Target, the FAD assembly factor SdhE from Shewanella oneidensis: MELMNIARVRWACRRGMLELDVLFQPFVDNVYQDLSDEDKVLFIRLLECEDPELFAWFMGHEVCPDPELARMVVQVRGRAAP

Starting antibody Fv: VH: QVQLQESGPGLVKPSETLSLTCTVSGFSAADYMIHWVRQAPGKGLEWLGVIFYQGETDYNTPFTSRLTISVDTSKNQFSLKLSSVTAADTAVYYCARQGSNTFSHWGQGTLVTVSS VL: EIVLTQSPDFQSVTPKEKVTITCRASQSVMTSLHWYQQKPDQSPKLLIKHISKLASGIPSRFSGSGSGTDFTLTINSLEAEDAATYYCQQGYDPPLTFGQGTKLEIK

Modelled complex:
Amino acid sequence: MELMNIARVRWACRRGMLELDVLFQPFVDNVYQDLSDEDKVLFIRLLECEDPELFAWFMGHEVCPDPELARMVVQVRGRAAP
Amino acid sequence: QVQLQESGPGLVKPSETLSLTCTVSGFSAADYMIHWVRQAPGKGLEWLGVIFYQGETDYNTPFTSRLTISVDTSKNQFSLKLSSVTAADTAVYYCARQGSNTFSHWGQGTLVTVSS
Amino acid sequence: EIVLTQSPDFQSVTPKEKVTITCRASQSVMTSLHWYQQKPDQSPKLLIKHISKLASGIPSRFSGSGSGTDFTLTINSLEAEDAATYYCQQGYDPPLTFGQGTKLEIK
Repeated sequence: MELMNIARVRWACRRGMLELDVLFQPFVDNVYQDLSDEDKVLFIRLLECEDPELFAWFMGHEVCPDPELARMVVQVRGRAAP
Repeated sequence: QVQLQESGPGLVKPSETLSLTCTVSGFSAADYMIHWVRQAPGKGLEWLGVIFYQGETDYNTPFTSRLTISVDTSKNQFSLKLSSVTAADTAVYYCARQGSNTFSHWGQGTLVTVSS
Repeated sequence: EIVLTQSPDFQSVTPKEKVTITCRASQSVMTSLHWYQQKPDQSPKLLIKHISKLASGIPSRFSGSGSGTDFTLTINSLEAEDAATYYCQQGYDPPLTFGQGTKLEIK
């Protein structure tokens, strides 16, 4: 089990899409390090998804079909700066 | 449709500054990260750097002192400047849009030759 | 800096054969390993993202596999239009790097 270090996670969070970056940047800066290793792995899995999918899930246009990822979507959205 | 197009002078003298523009359409320059990649004739691909939507940049180590990447969102254009060029900087220069953490869309490339 | 080493550098292949190209990373890139195809005088084209996910419009004869440091691109029944140079690329850690390329020619 290998975890990405914080600098690499922050790199993956730079999507170049403002709507996603305003959610991911505060989360990686303020929350990620305090997650369990299991939830850190879930967040890294979320970052591997496509930007249109992430946008649809975070904006509430679609529900993420993977229950574990769906839980992480809620956590990121609920912890983002309002 | 997403399009990127590189432009600039095809010939640059040694020690001068190479200056290129990447004009984009089908998306806003304010919303996406753009990478610059080059390819010397007959050689492989070399990543030069990236610019993020607020103008923050990250450059490949050999280029940190010579490379400037910038964006003008009002013109939907990205720019690359590489100072103090030598023959080793002769290459086809590409701009590429990042999508889903990959280089999903590429310009056609523009050849820059460094020669006296 | 993460070095990607491809094998072979060059391969001459007969149509309809299976082709395997490998890419080895100097350290783990986790799932951030991608493959591009570049035909002569053209820009690179994304083939496979995140080890094994086909990019839009890419034929199913292309596939990717591997993990961590060892990755493989497979073309299951080579077609004439597949003659090109193939590059692996890691997006795990800046500076982003490419393999040196594998040129495929048709016999």

The site on SdhE includes a loop running from Arg14 to Met17, with hydrophobic Trp11, Ala12 and Leu18 in the flanking helices. Met4, Arg8, Asp21, Ile44 and an acidic group of Glu48, Glu50 and Asp51 complete it. Antibody residues are labelled heavy or light and numbered sequentially along each chain. Every complex here is a computed model, and every outcome is a prediction rather than a measurement.

Q: What does heavy p.Ala29Val do to the starting design?

A: It is predicted to be neutral. This CDR-H1 side chain gains a little bulk, but neither antibody can be placed reliably on SdhE. The start remains the running best.

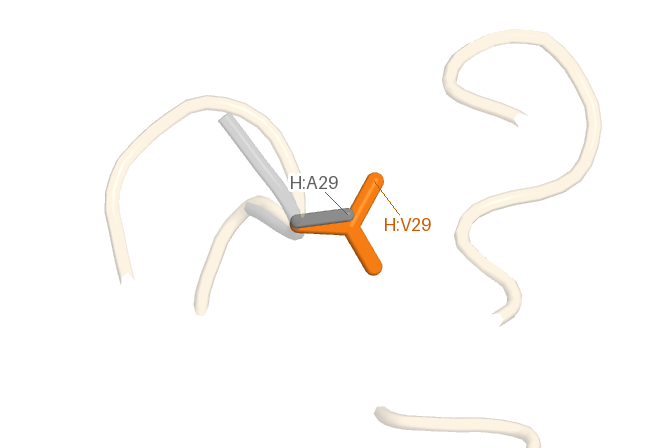
Heavy p.Ala29Val, with the old side chain gray and the new orange; target residues, blue in close-ups, are too distant to appear. Throughout, dashed lines are the polar contacts of just the one model drawn; some don't hold up in repeat predictions, and the text doesn't count them.

Q: How does heavy p.Tyr53Phe compare?

A: Predicted binding is about the same, and the mutation is dropped. Removing this CDR-H2 hydroxyl leaves the docking just as uncertain.

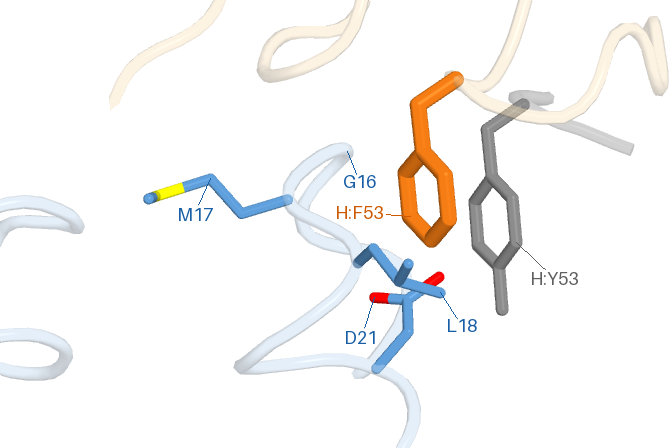
Heavy p.Tyr53Phe with target Gly16, Met17, Leu18 and Asp21.

Q: What follows from heavy p.Asp31Asn/light p.Lys49Asn/light p.Pro94Leu?

A: This variant is predicted to bind worse and is discarded. It removes charges in CDR-H1 and the light framework, along with a CDR-L3 proline. Without a trustworthy complex, no contact explains the decline.

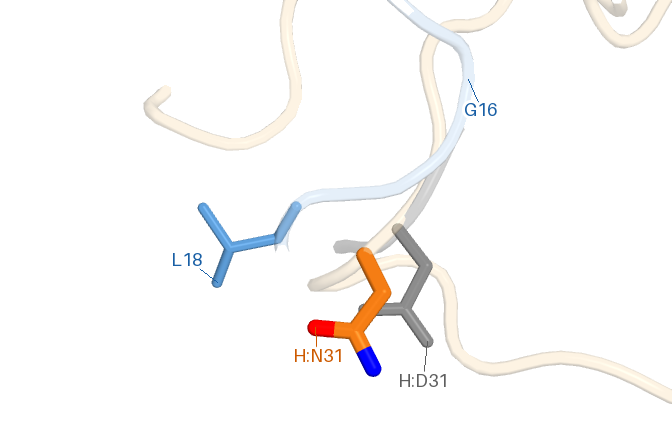
Heavy p.Asp31Asn with target Gly16 and Leu18.

Q: And light p.Pro94Ala alone?

A: It is predicted to weaken binding, so the start stands. Proline's ring may help shape CDR-L3 or offer nonpolar surface that alanine lacks, but the placement is too uncertain to tell.

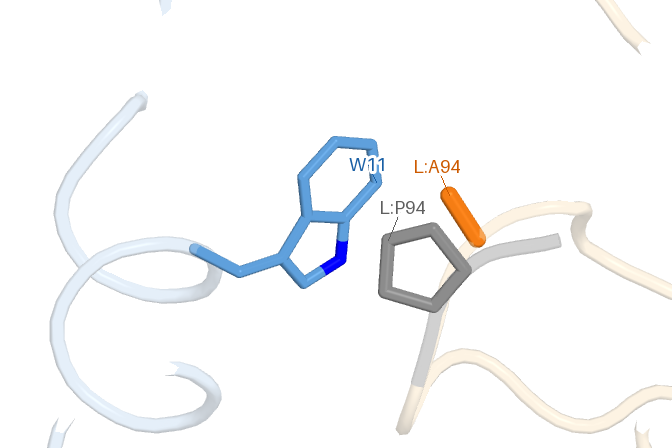
Light p.Pro94Ala with target Trp11.

Q: How does heavy p.Tyr32Gly/heavy p.Thr102Tyr/light p.Met30Arg fare?

A: It is predicted to boost binding and becomes the running best. The model now settles on a binding position, with light Arg30 in CDR-L1 lying against target Met4 and forming a salt bridge to target Glu48, which methionine could not do. Neither new heavy residue touches SdhE consistently. The charge pair is a plausible contributor, although the three mutations are not separated.

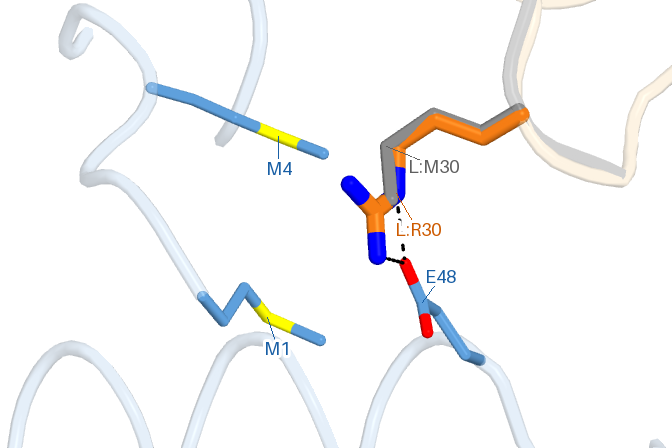
Light p.Met30Arg with target Met1, Met4 and Glu48, the old binder overlaid on the new pose.

Q: What is the effect of heavy p.Tyr53Ala/light p.Ser32Asn?

A: The variant is a far poorer predicted binder and is rejected. Beforehand, heavy Tyr53 rests on target Leu18 and Val22, while light Ser32 has no lasting contact. Afterwards, the antibody has no dependable position. Losing the ring's hydrophobic packing may matter in this background, but neither mutation can be blamed alone.

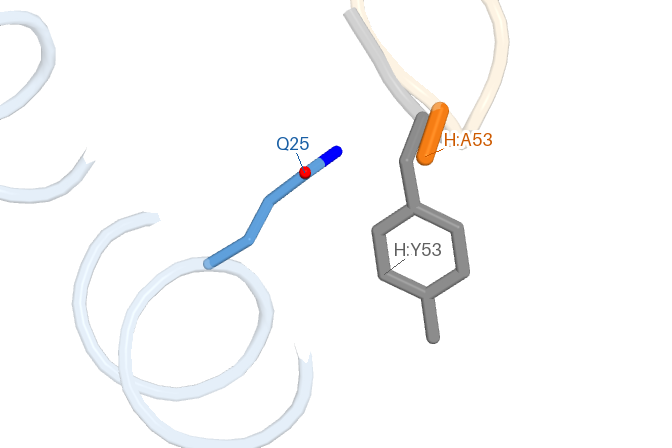
Heavy p.Tyr53Ala with target Gln25, the old binder overlaid on the new pose.

Q: What does heavy p.Asn101His do?

A: It is predicted to strengthen binding and is kept. The CDR-H3 asparagine has no stable partner, whereas histidine sits against target Trp11 and Ala12 and hydrogen-bonds to the target Arg14 backbone. A flat, polar ring probably suits this spot because it can do both. Heavy Met33 also shifts from target Arg15 and Asp21 to Met17 and Leu18.

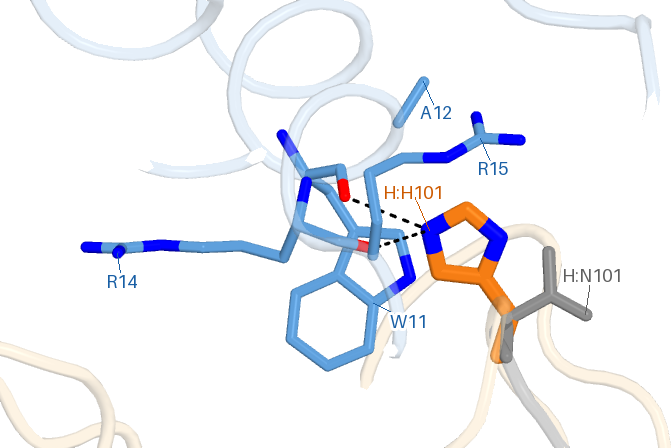
Heavy p.Asn101His with target Trp11, Ala12, Arg14 and Arg15.

Q: How about heavy p.Gly99Gln/light p.Arg30His?

A: The pair is predicted to be deleterious and is set aside. Heavy residue 99 only grazes SdhE either way. Light His30 hydrogen-bonds to target Glu2 and Glu48, giving up arginine's salt bridge and its packing against target Met4. A mostly uncharged histidine may suit this acidic surface less well, though its effect is not isolated.

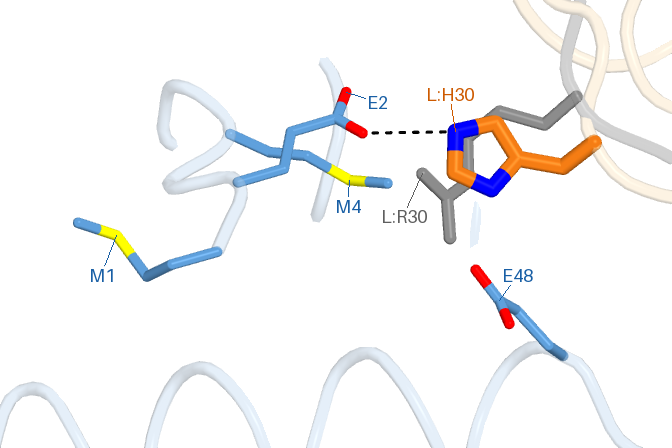
Light p.Arg30His with target Met1, Glu2, Met4 and Glu48.

Q: What happens with heavy p.Asp31Lys/light p.Thr31Ile?

A: This variant is a better predicted binder and takes over as the running best. Heavy residue 31 touches target Leu18 before and after, while light Ile31 adds packing against target Glu48 that threonine lacks. Heavy Tyr53 gains hydrogen bonds to the backbone of target Met17 and Leu18 as heavy Met33 leaves those residues for target Arg14. The new contacts or the more positive charge could be responsible.

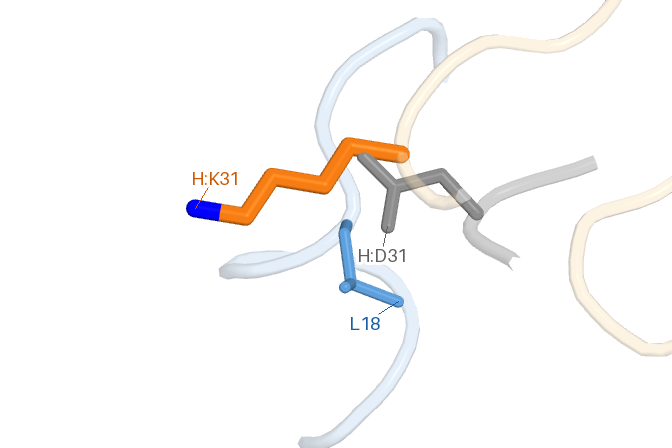
Heavy p.Asp31Lys with target Leu18.

Q: How does heavy p.Gly99Thr compare?

A: It is predicted to be beneficial and is carried forward. The contacts do not show why: threonine, like glycine, merely brushes target Arg15, and neighboring heavy Ser100 loses a hydrogen bond to that residue. Replacing glycine may stiffen CDR-H3.

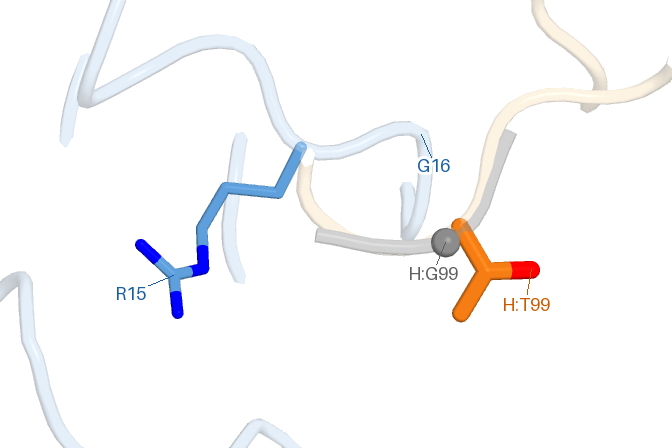
Heavy p.Gly99Thr with target Arg15 and Gly16.

Q: What follows from heavy p.Ser28Leu/heavy p.Tyr53Ala?

A: Predicted binding hardly changes, and the running best stays. Heavy residue 28 has no consistent contact in either form. Heavy Ala53 still touches target Leu18 but loses tyrosine's hydrogen bonds to target Asp21 and the backbone of Gly16 through Leu18. Heavy Lys31 may compensate, gaining a backbone hydrogen bond with target Leu18 and a salt bridge to target Glu19. The need for this tyrosine seems to depend on its surroundings.

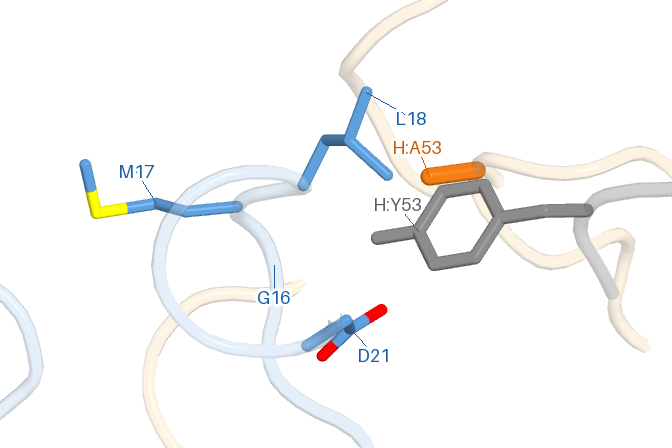
Heavy p.Tyr53Ala with target Gly16, Met17, Leu18 and Asp21.

Q: What does heavy p.Thr99Arg do?

A: It is predicted to be neutral, so threonine remains. Arginine hydrogen-bonds to the target Gly16 backbone and its CDR-H3 neighbors gain contacts with target Arg15, but light Asp93 loses its salt bridge to target Arg8. These changes may cancel.

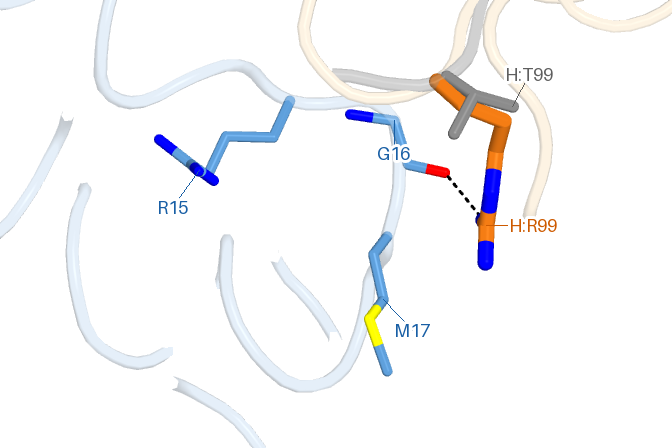
Heavy p.Thr99Arg with target Arg15, Gly16 and Met17.

Q: How does heavy p.Phe52Asp/heavy p.Gln54Asn fare?

A: The variant is predicted to bind about equally well and is not adopted. Heavy residue 52 trades aromatic packing against target Trp11 and Arg14 for a salt bridge to that arginine, which heavy Asp58 now also pairs with. Heavy Asn54 just reaches target Gln25, and heavy Tyr53 loses its bonds to the target backbone. Charge pairing apparently offsets the losses.

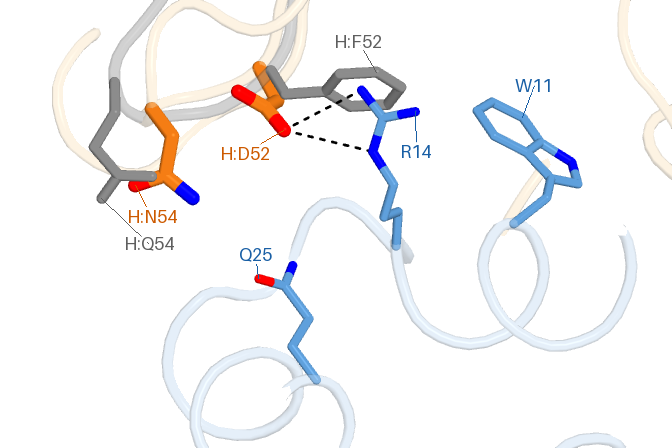
Heavy p.Phe52Asp/heavy p.Gln54Asn with target Trp11, Arg14 and Gln25.

Q: What is the effect of light p.Arg30Lys?

A: It is predicted to diminish binding sharply, and arginine is retained. Both residues form a salt bridge with target Glu48, so charge alone seems insufficient. Arginine's broad guanidinium group may hold the antibody in a better orientation, since heavy Tyr53 loses contacts with target Gly16 and Met17. Similar losses are tolerated in other variants, however, so the contacts do not explain so large a drop.

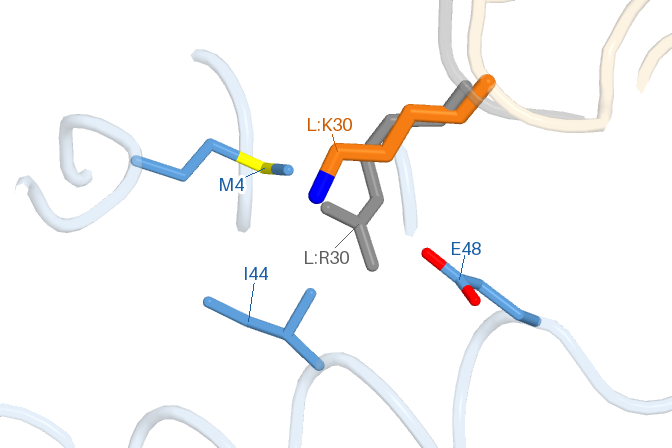
Light p.Arg30Lys with target Met4, Ile44 and Glu48.

Q: What does light p.Ser32Asn do by itself?

A: Predicted binding is essentially unchanged, and serine stays. Neither side chain engages SdhE steadily. This mutation's earlier pairing with heavy p.Tyr53Ala may therefore have suffered from the combination or from its different background.

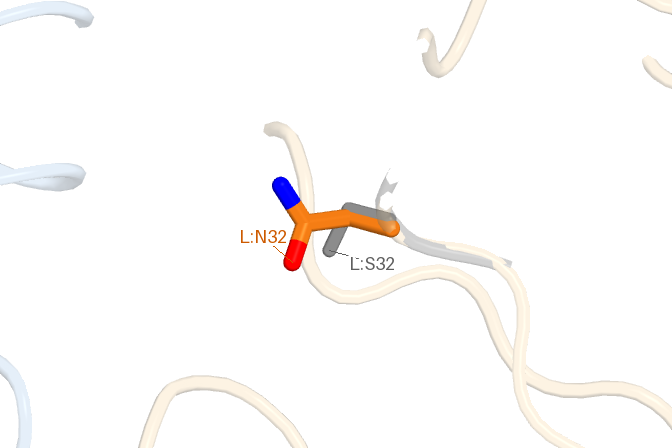
Light p.Ser32Asn, with no target residue near enough to draw.

Q: And light p.Pro94Ile?

A: It is predicted to be neutral and is not kept. Both side chains lie against target Trp11. Set beside the alanine variant, from a different background, this suggests that nonpolar surface matters more here than proline's rigidity.

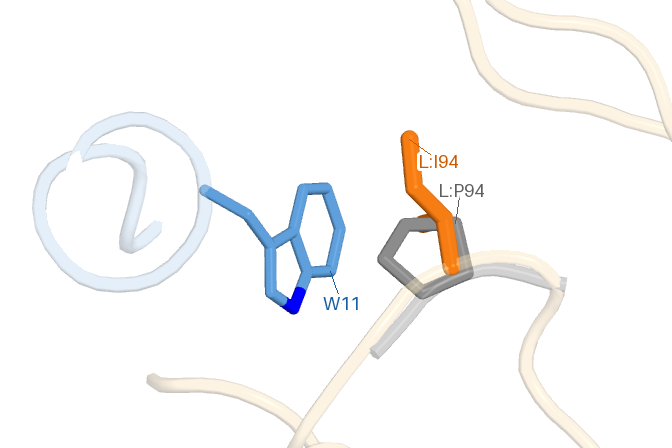
Light p.Pro94Ile with target Trp11.

The best design overall is the variant that introduces heavy p.Gly99Thr: VH: QVQLQESGPGLVKPSETLSLTCTVSGFSAAKGMIHWVRQAPGKGLEWLGVIFYQGETDYNTPFTSRLTISVDTSKNQFSLKLSSVTAADTAVYYCARQTSHYFSHWGQGTLVTVSS VL: EIVLTQSPDFQSVTPKEKVTITCRASQSVRISLHWYQQKPDQSPKLLIKHISKLASGIPSRFSGSGSGTDFTLTINSLEAEDAATYYCQQGYDPPLTFGQGTKLEIK

It carries heavy p.Asp31Lys/p.Tyr32Gly/p.Gly99Thr/p.Asn101His/p.Thr102Tyr and light p.Met30Arg/p.Thr31Ile, and is predicted to bind far better than the start.

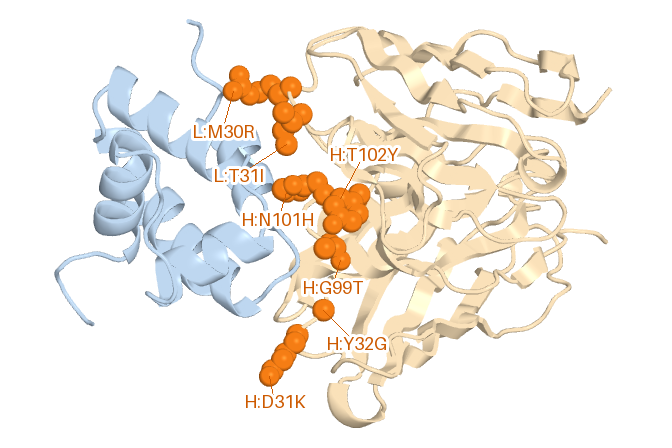
The final complex, with SdhE pale blue, the antibody pale orange and side chains that differ from the start as orange spheres.

Against SdhE, the predictions favor surrounding target Trp11 with rings and nonpolar side chains: histidine at heavy 101, which also bonds to the target backbone, proline or isoleucine at light 94, and leucine at light 96. At target Glu48 they favor arginine specifically at light 30, with light Ile31 alongside. Heavy 99 does better as threonine than glycine, and arginine serves about as well.

Target Arg14 accepts either aromatic or acidic company from heavy 52 and pairs with heavy Glu56. Heavy Tyr53 bonds to the target backbone from Gly16 to Leu18, though it is dispensable in some surroundings. Light Tyr92 and Asp93 meet target Arg8, and light His50 and Lys53 meet target Glu50, but no variant tests those positions. The predictions argue against lysine at light 30 and alanine at light 94. Less certainly, they also disfavor histidine at light 30 and trimming heavy Tyr53 before the rest of the interface is established.